Stepwise substitution of a nanobody against a bacterial tetracyclin repressor-like C-terminal domain

One loop serine on the target drew together much of the nanobody's third binding loop: four binder residues met it in the starting complex. Around it lay a mixed surface, with a proline and a histidine in nearby loops and a greasy helical face broken by a glutamine. The target was a tetracyclin repressor-like C-terminal domain-containing protein from Bacteria. All structures here were modelled, and every effect on binding is a computational prediction, not a measurement; whether any design binds is unknown.

Target sequence: MNGVAFESEILERLLEKDSRYPEKAYVFLLLSLQRVIGRLPKPRHVRGTELALGCRDLALELYGPMARTVLEHWGIRETSAFGDLVFNLLEVGVLSKSEEDARADFDAVFDFAEVFERAARRRHPA
Starting binder sequence: QVQLQESGGGLVQAGGSLRLSCAASGRLFSFFDRGWFRKAPGKEREFVAAIIAFGGSTYYADSVKGRFAFSRDNAKNTVYLQMNSLKPEDTAVYYCVAAISLHGFDTDEDKYNYWGQGTQVTVSS

Folding the sequences together gives this model.
């Protein structure tokens, strides 16, 4: 994520609107979206559920057993937080709006403990 | 904010070539899908070409496929539209566009939230 950052004015608007999430949370969300879109066989709308699962997959790829720790450090404790990030970005105009965008799509998509603690146990040496 | 600046327009004879450039300002440009639309006198704006941020896949309107080539230089934050075998019906103002959205690629102009000011291309017969 080196070299990727928001303009100061945009970041200030995001933080004034919502102080829960630092810049790195938003950059992570955009990287996740880019990865999900790039893996589609043809362009279509990405549902919030798909983006949340994409965030899960990228976090595991980048941080492995530390994925939950990193996400929680950024204030991301449940999948609805990905919805907060998306809708904050829509409001400040970084993301282009679509009629299909629904905040509820991000609710309860997966359980952090189940996903990230299971992945951590898989890396336990014998 | 993201700002888009087109260049490279001008007058060219039919059968000739031009290369349009679109430089983007801002720090998020690597996330944007980039595209081109054009507006000819008496016609509605129409999609010309797009390049997807991730993977760099390109898409073209049928009327320009095989003649136009869209490319990207991420180091310079710039995209290019190479226009070959130009015809008088290619005469238009060409607009560089950009968007990030959950919708991905689209030919609908309403899906693009950043627009340049346009550059005139005139193809004489």
């Amino acid at each position: 994520m080196n070299g990727v950052a928001f303009e100061s004015e945009i970041l200030e608007r995001l933080l004034e609107k919502d102080s829960r999430y630092p810049e790195k949370a938003y950059v992570f969300l955009l990287l996740s979206l880019q990865r999900v879109i790039g893996r589609l066989p043809k362009p279509r709308h990405v549902r919030g559920t798909e983006l949340a699962l994409g965030c899960r997959d990228l976090a595991l790829e980048l941080y492995g057993p530390m994925a939950r720790t990193v996400l929680e450090h950024w204030g991301i404790r449940e999948t609805s937080a990905f919805g907060d990030l998306v809708f904050n970005l829509l409001e400040v105009g970084v993301l282009s709006k679509s009629e299909e965008d629904a905040r509820a799509d991000f609710d309860a998509v997966f359980d952090f403990a189940e996903v990230f603690e299971r992945a951590a146990r898989r890396r336990h040496p014998a | 904010q993201v700002q888009l600046q087109e260049s490279g327009g001008g007058l060219v004879q039919a059968g000739g070539s031009l290369r349009l450039s679109c430089a983007a300002s801002g720090r998020l440009f690597s996330f944007f899908d980039r595209g081109w639309f054009r507006k000819a006198p008496g016609k509605e704006r129409e999609f010309v070409a797009a390049i997807i941020a991730f993977g760099g896949s390109t898409y073209y309107a049928d009327s320009v496929k095989g003649r136009f080539a869209f490319s990207r230089d991420n180091a310079k934050n710039t995209v290019y539209l190479q226009m070959n075998s130009l015809k008088p019906e290619d005469t238009a103002v060409y607009y560089c566009v950009a968007a990030i959205s959950l919708h991905g690629f689209d030919t609908d102009e309403d899906k693009y939230n950043y627009w340049g000011q346009g550059t005139q291309v005139t193809v004489s017969s």

Residues were numbered sequentially along each chain. The serine was target Ser96, met by binder Ile100, Ser101, Lys111 and Asn113 of CDR3. Leu102 of the same loop packed on target Leu33 and paired with Val46 backbone to backbone. CDR1 residues Arg27, Leu28 and Phe31 lay along target residues Val4 to Glu7 and the helix bearing Leu30, Leu31 and Gln34, while CDR2 residues Phe54 and Tyr59 covered Gln34, Gly38 and Pro43. Each step below was compared with the parent, meaning the best design up to that point.

Step 1. Annotation for p.Tyr59His with p.Lys111Arg: predicted affinity-reducing. The parent was retained. Tyr59 in CDR2 had packed on target Pro43, and Lys111 in CDR3 had bonded to Ser96 through its backbone. Neither replacement could be placed reliably. Arginine kept the positive charge of lysine, so charge loss at 111 was not the cause, and the contacts did not show which substitution mattered.

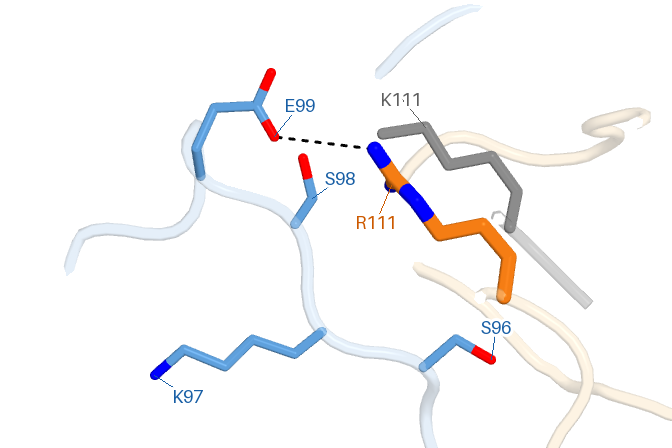
Close-up of p.Lys111Arg, with the old side chain gray, the new one orange and target residues Ser96, Lys97, Ser98 and Glu99 blue. Here and below, any dashes link polar atoms that lie close in one sampled model; the description keeps to bonds found in a majority of the models.

Step 2. The substitutions p.Phe31Tyr, p.Leu102Ile and p.Lys111Ile in the binder were predicted to weaken binding to the target greatly, and the parent stood. Phe31 had rested on Val4, Leu30, Leu31 and Gln34 of the target; Leu102 had held Leu33 and Val46. The new side chains had no dependable modelled position. The hydroxyl of tyrosine may have suited the largely greasy surroundings of residue 31 poorly, but the three effects could not be separated.

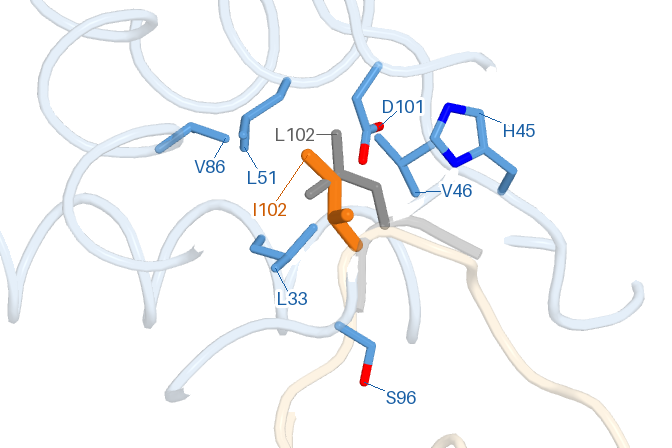
Close-up of p.Leu102Ile with target residues Leu33, His45, Val46, Leu51, Val86, Ser96 and Asp101.

Step 3. With p.Leu28Tyr and p.Gly104Leu installed, the binder was predicted to prove a far inferior binder, and neither was kept. Leu28 in CDR1 had packed on target Phe6 and Val94, whereas Gly104 in CDR3 had only grazed Ile37 and Arg44. The model did not settle either new side chain. Tyrosine is larger and more polar than leucine, which may have disturbed the Phe6 contact, though Leu104 could equally have contributed.

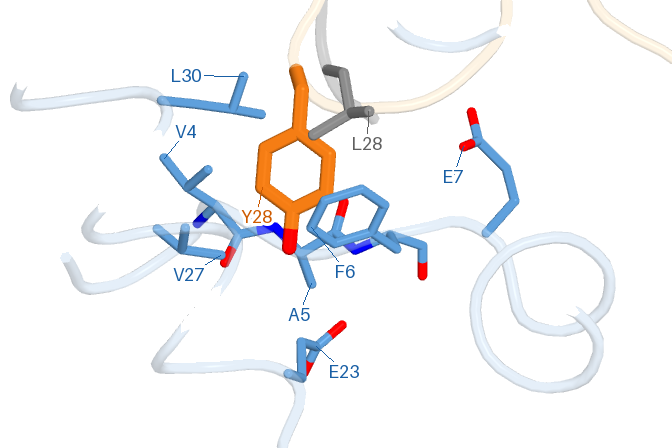
Close-up of p.Leu28Tyr, laid onto the earlier design's pose, with target residues Val4, Ala5, Phe6, Glu7, Glu23, Val27 and Leu30.

Step 4. For the variant carrying p.Ser101Asn and p.Leu102Ile, the predicted binding affinity declined, and the parent was unchanged. Ser101 had packed on target Ser96, next to the Leu102 contacts with Leu33 and Val46. Positions for both replacements remained uncertain. Isoleucine is about as greasy and as large as leucine, so lost hydrophobicity would not explain the decline, and the larger Asn101 may have shared in it.

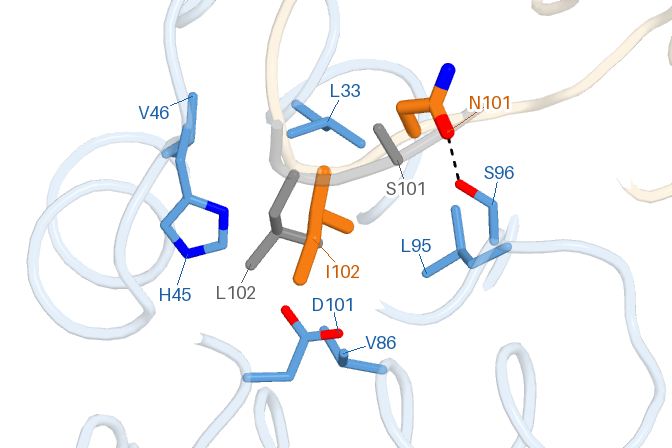
Close-up of p.Leu102Ile and p.Ser101Asn with target residues Leu33, His45, Val46, Val86, Leu95, Ser96 and Asp101.

Step 5. Applied to this binder, p.Arg27Tyr was predicted to be strongly detrimental to binding the target. It was not carried forward. Arg27 in CDR1 had packed on target Ala5 and formed a backbone hydrogen bond to Glu7; Tyr27 had no trustworthy placement. Being the only substitution, it bore the whole predicted loss. Removing a positive charge close to acidic Glu7 is one plausible reason.

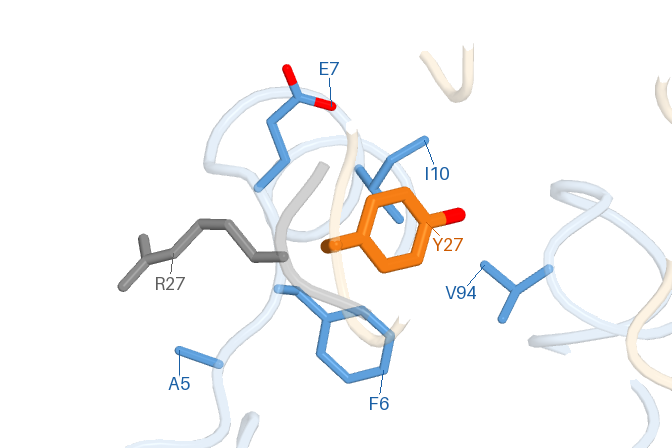
Close-up of p.Arg27Tyr with target residues Ala5, Phe6, Glu7, Ile10 and Val94.

Step 6. Per the model, p.Phe31Val, p.Phe54Ile and p.Gly104Arg together probably lowered affinity for the target by a wide margin, leaving the parent in place. Phe31 had spanned Val4, Leu30, Leu31 and Gln34, and Phe54 in CDR2 had covered Gln34 and Gly38. The variant's own contacts could not be read with confidence. Valine offers much less surface than phenylalanine, which may have left the target's leucines less covered; the other two changes remained possible contributors.

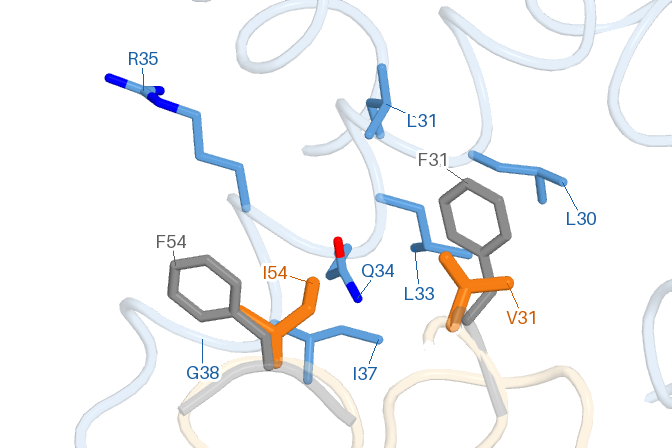
Close-up of p.Phe31Val and p.Phe54Ile, laid onto the earlier design's pose, with target residues Leu30, Leu31, Leu33, Gln34, Arg35, Ile37 and Gly38.

Step 7. Annotation for p.Phe54Ala with p.Gly55Asn: predicted strongly affinity-enhancing. Both were carried forward in a new parent. Where Phe54 had packed on target Gln34 and Gly38, Ala54 met Gln34 and Ile37. Asn55 took up the contact with Gly38, which Gly55 had not made, and binder Arg27 gained packing on Phe6. A small side chain at 54 probably suited this patch better than a bulky aromatic one, although the pair was never split.

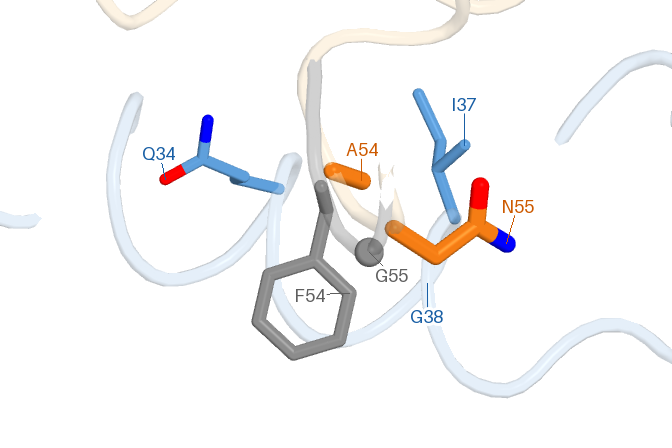
Close-up of p.Phe54Ala and p.Gly55Asn with target residues Gln34, Ile37 and Gly38.

Step 8. The substitution p.Ala99Tyr in the binder was predicted to weaken binding to the target, so Ala99 stayed. Both alanine and tyrosine made only marginal contact with target Ser96. Elsewhere, Ile100 gained a backbone hydrogen bond to Ser96 and Asn113 gained a side-chain one. These additions ran against the predicted loss, which the contacts therefore did not explain.

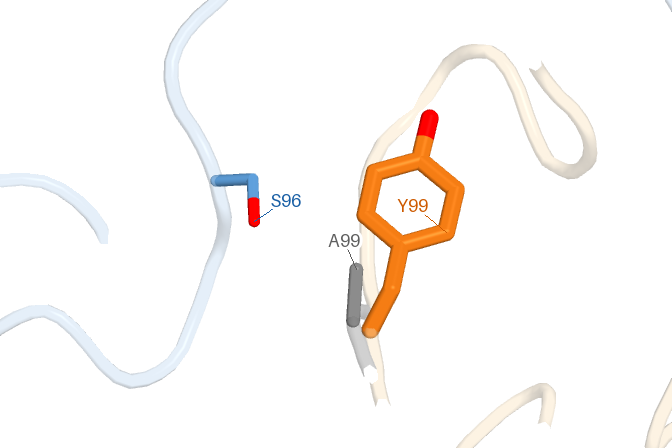
Close-up of p.Ala99Tyr with target residue Ser96.

Step 9. With p.His103Arg installed, the binder was predicted to prove a superior binder, and it became the parent. His103 in CDR3 had packed on target His45 and Ser98. Arg103 kept Ser98, paired with His45 backbone to backbone, and sent a side-chain hydrogen bond to the backbone of Lys97. Ser101 lost its packing on Ser96. The longer, charged arginine probably found polar partners that histidine had not reached.

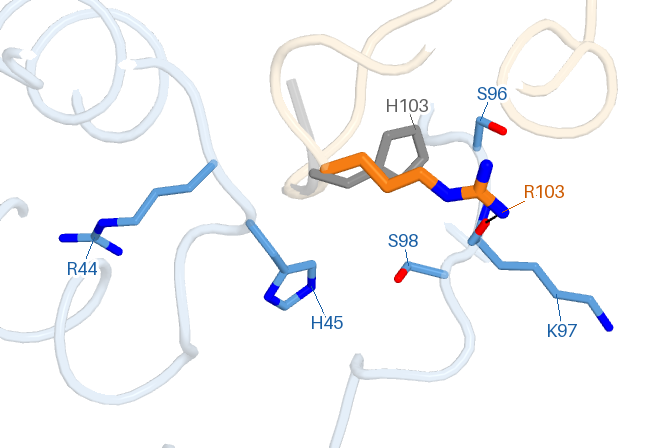
Close-up of p.His103Arg with target residues Arg44, His45, Ser96, Lys97 and Ser98.

Step 10. For the variant with p.Leu102Ile and p.Arg103Lys, the predicted binding affinity declined sharply; the parent held. Ile102 kept the backbone pairing with target Val46 and packed on His45 and Val46, but no longer on Leu33. Lys103 packed on His45 alone, without arginine's bonds to His45 and Lys97. Ser101 gained a hydrogen bond to Ser96. Since lysine preserved the charge, the lost contacts are a likelier reason than charge itself, with the two positions' shares unresolved.

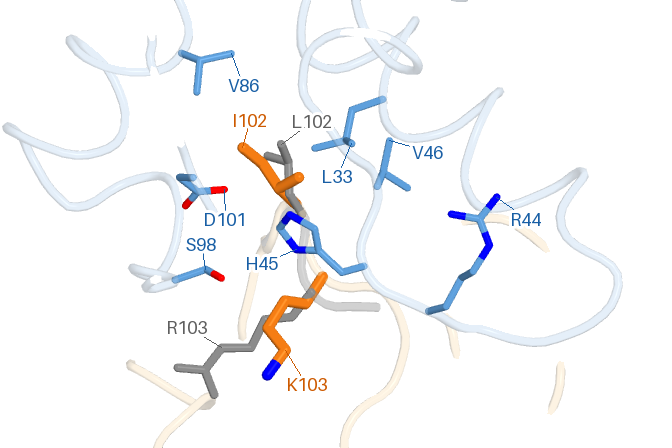
Close-up of p.Leu102Ile and p.Arg103Lys with target residues Leu33, Arg44, His45, Val46, Val86, Ser98 and Asp101.

Step 11. Applied to this binder, p.Tyr59Glu with p.Tyr114Thr was predicted to be about neutral for binding the target. The parent was kept. Glu59 lost the packing on target Pro43, and Thr114 lost the side-chain hydrogen bond that Tyr114 had made to the backbone of Gly93. Binder Ile52 in CDR2 began to pack on Pro43, which may have offset part of the loss.

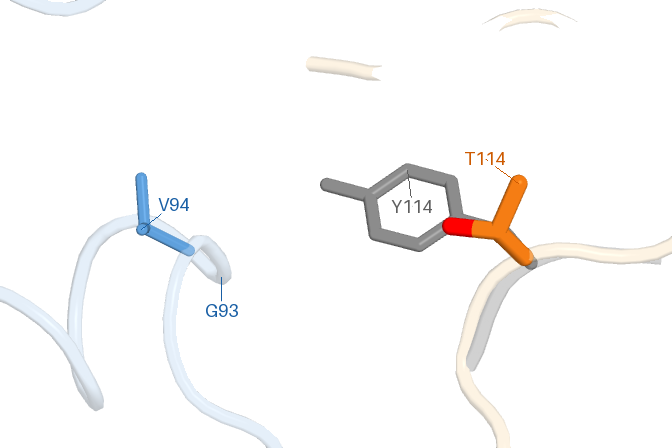
Close-up of p.Tyr114Thr with target residues Gly93 and Val94.

Step 12. Per the model, p.Leu102Tyr probably lowered affinity for the target severely, and Leu102 was retained. Tyr102 kept the contacts with target Leu33 and His45 and the backbone pairing with Val46, then added packing on Val46, Val86 and Asp101. Arg103 also gained His45. More contacts thus accompanied a much worse prediction. The extra bulk may have carried a cost, but the contact pattern did not reveal one.

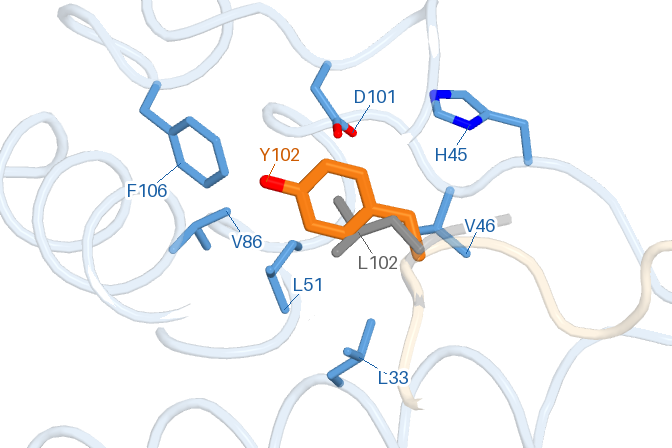
Close-up of p.Leu102Tyr with target residues Leu33, His45, Val46, Leu51, Val86, Asp101 and Phe106.

Step 13. Annotation for p.Asn55Ser with p.Leu102Tyr: predicted strongly affinity-reducing. Neither entered the parent. Ser55 lost the contact with target Gly38, while Tyr102 made the same contacts as in the previous step. Arg27 also lost Phe6, and Leu28 lost Leu30. Because p.Leu102Tyr alone had already brought a large predicted loss, the share of the shorter serine could not be determined.

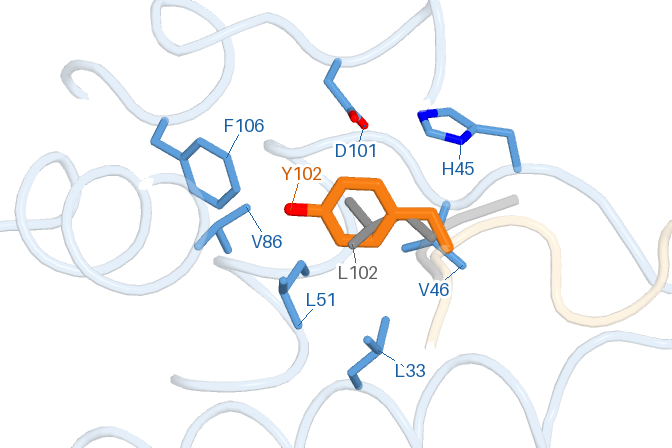
Close-up of p.Leu102Tyr, from the variant also carrying p.Asn55Ser, with target residues Leu33, His45, Val46, Leu51, Val86, Asp101 and Phe106.

Step 14. The substitutions p.Ser30Gln, p.Gly104Pro and p.Asp110Ser in the binder were predicted to strengthen binding to the target, and all three were carried into a new parent. Gln30 kept the backbone hydrogen bond to target Gln34, and Ser110, like Asp110, only skimmed Ser96. Pro104 packed on Ile37 and Pro43, where Gly104 had merely brushed Arg44. Arg103 exchanged its backbone pairing with His45 and packing on Ser98 for packing on His45 and a salt bridge with Glu100, while Ile52 gained Pro43 and Leu102 lost His45. Proline's added greasy surface may have helped, but the three were not tested apart.

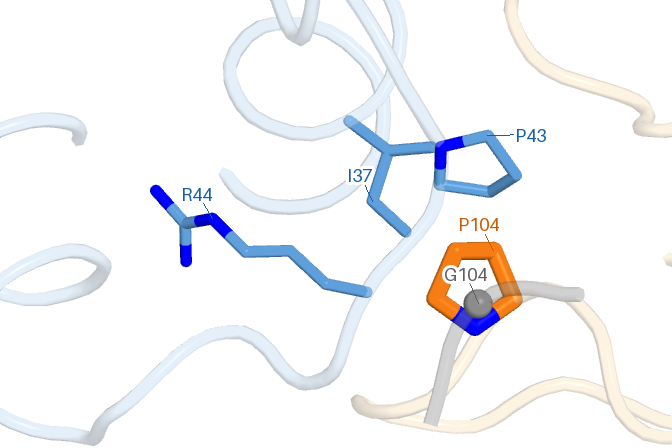
Close-up of p.Gly104Pro with target residues Ile37, Pro43 and Arg44.

Step 15. With p.Phe32Leu, p.Ile52Val and p.Leu102Gly installed, the binder was predicted to prove an inferior binder; the parent was unchanged. Residue 32 made no steady target contact in either form. Val52 just grazed Ile37 instead of packing on Pro43, and Gly102 kept the backbone pairing with Val46 but lost Leu33. Ser101 and Pro104 gained packing on Ser96 and Arg44, while Arg27 lost Phe6 and Ser101 its hydrogen bond to the Ser96 backbone. Reduced greasy surface at 52 and 102 may account for the decline.

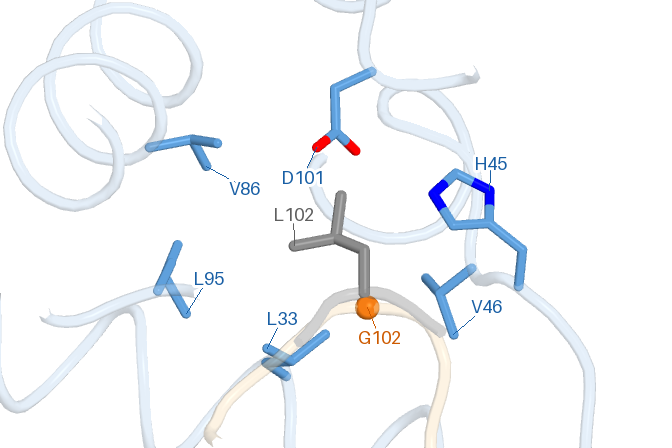
Close-up of p.Leu102Gly with target residues Leu33, His45, Val46, Val86, Leu95 and Asp101.

Step 16. For the variant with p.Ala54Glu and p.Phe105Ile, the predicted binding affinity declined, and the parent remained. Glu54 packed on target Gln34 and Gly38 but lost Ile37; Ile105 still packed on Pro43. Gln1 gained a side-chain hydrogen bond to the backbone of Glu7, and Asn113 gained one to Ser96. Placing a negative charge on a partly greasy patch is a possible reason, with the contribution of Ile105 unknown.

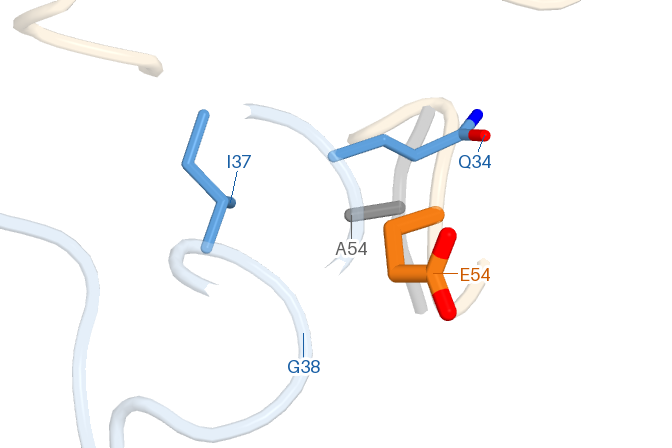
Close-up of p.Ala54Glu with target residues Gln34, Ile37 and Gly38.

Step 17. Applied to this binder, p.Gln30Met was predicted to be roughly neutral for binding the target, and Gln30 was retained. Met30 preserved the backbone hydrogen bond to target Gln34 and added packing on Val4. Leu28 gained Ala5, but Arg27 lost Phe6 and Glu7. These gains and losses may have cancelled.

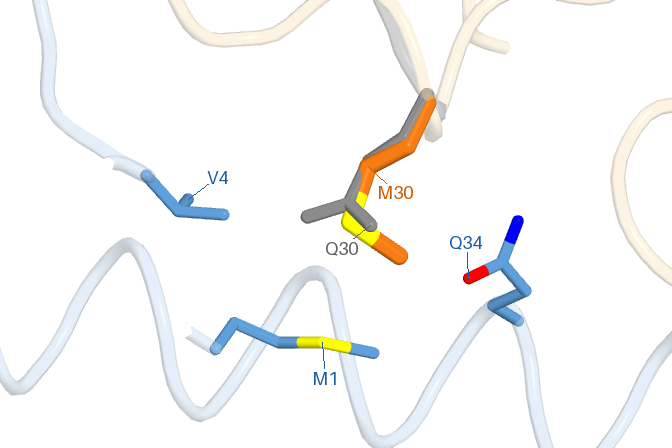
Close-up of p.Gln30Met with target residues Met1, Val4 and Gln34.

The best design was therefore the parent from step 14, carrying p.Ser30Gln, p.Phe54Ala, p.Gly55Asn, p.His103Arg, p.Gly104Pro and p.Asp110Ser. It was predicted to bind far better than the starting design, with a confidently modelled interface.

Final binder sequence: QVQLQESGGGLVQAGGSLRLSCAASGRLFQFFDRGWFRKAPGKEREFVAAIIAANGSTYYADSVKGRFAFSRDNAKNTVYLQMNSLKPEDTAVYYCVAAISLRPFDTDESKYNYWGQGTQVTVSS

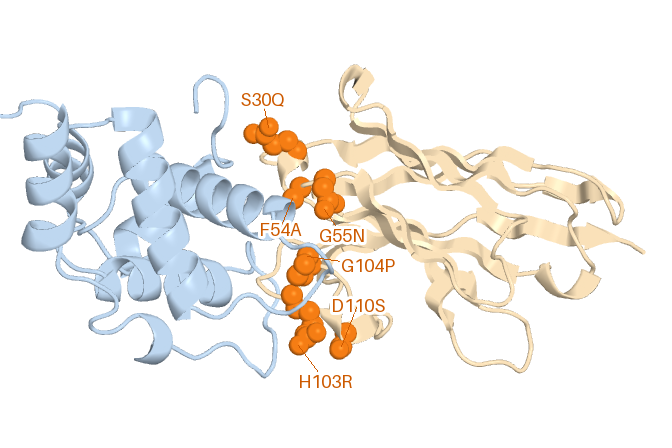
The whole final complex, with the target pale blue, the binder pale orange and the side chains that differ from the start shown as orange spheres.

Taken together, the predictions favored a binder with leucine at 102, set against target Leu33 and paired with Val46. Tyrosine there was strongly disfavored on its own, and isoleucine and glycine appeared only in losing combinations. They favored arginine at 27, near Ala5, Phe6 and Glu7, and arginine at 103, near His45 and Glu100. Phenylalanine at 31 and leucine at 28 looked worth keeping against the greasy CDR1 contacts, though their replacements were never tested alone. At 54 a small, uncharged side chain seemed best, with asparagine beside it to reach Gly38. Proline at 104 belonged to a favorable combination, whereas leucine and arginine there belonged to unfavorable ones. Alanine at 99 was preferred to tyrosine. Position 30 tolerated glutamine or methionine, as its bond to Gln34 came from the backbone, and the pair at 59 and 114 could change together at little predicted cost. The main things to avoid were bulk at 99 and 102, loss of the arginine at 27, and charge at 54, the last with the doubt that it was tested only in company. A fuller list of contacts did not guarantee a better prediction.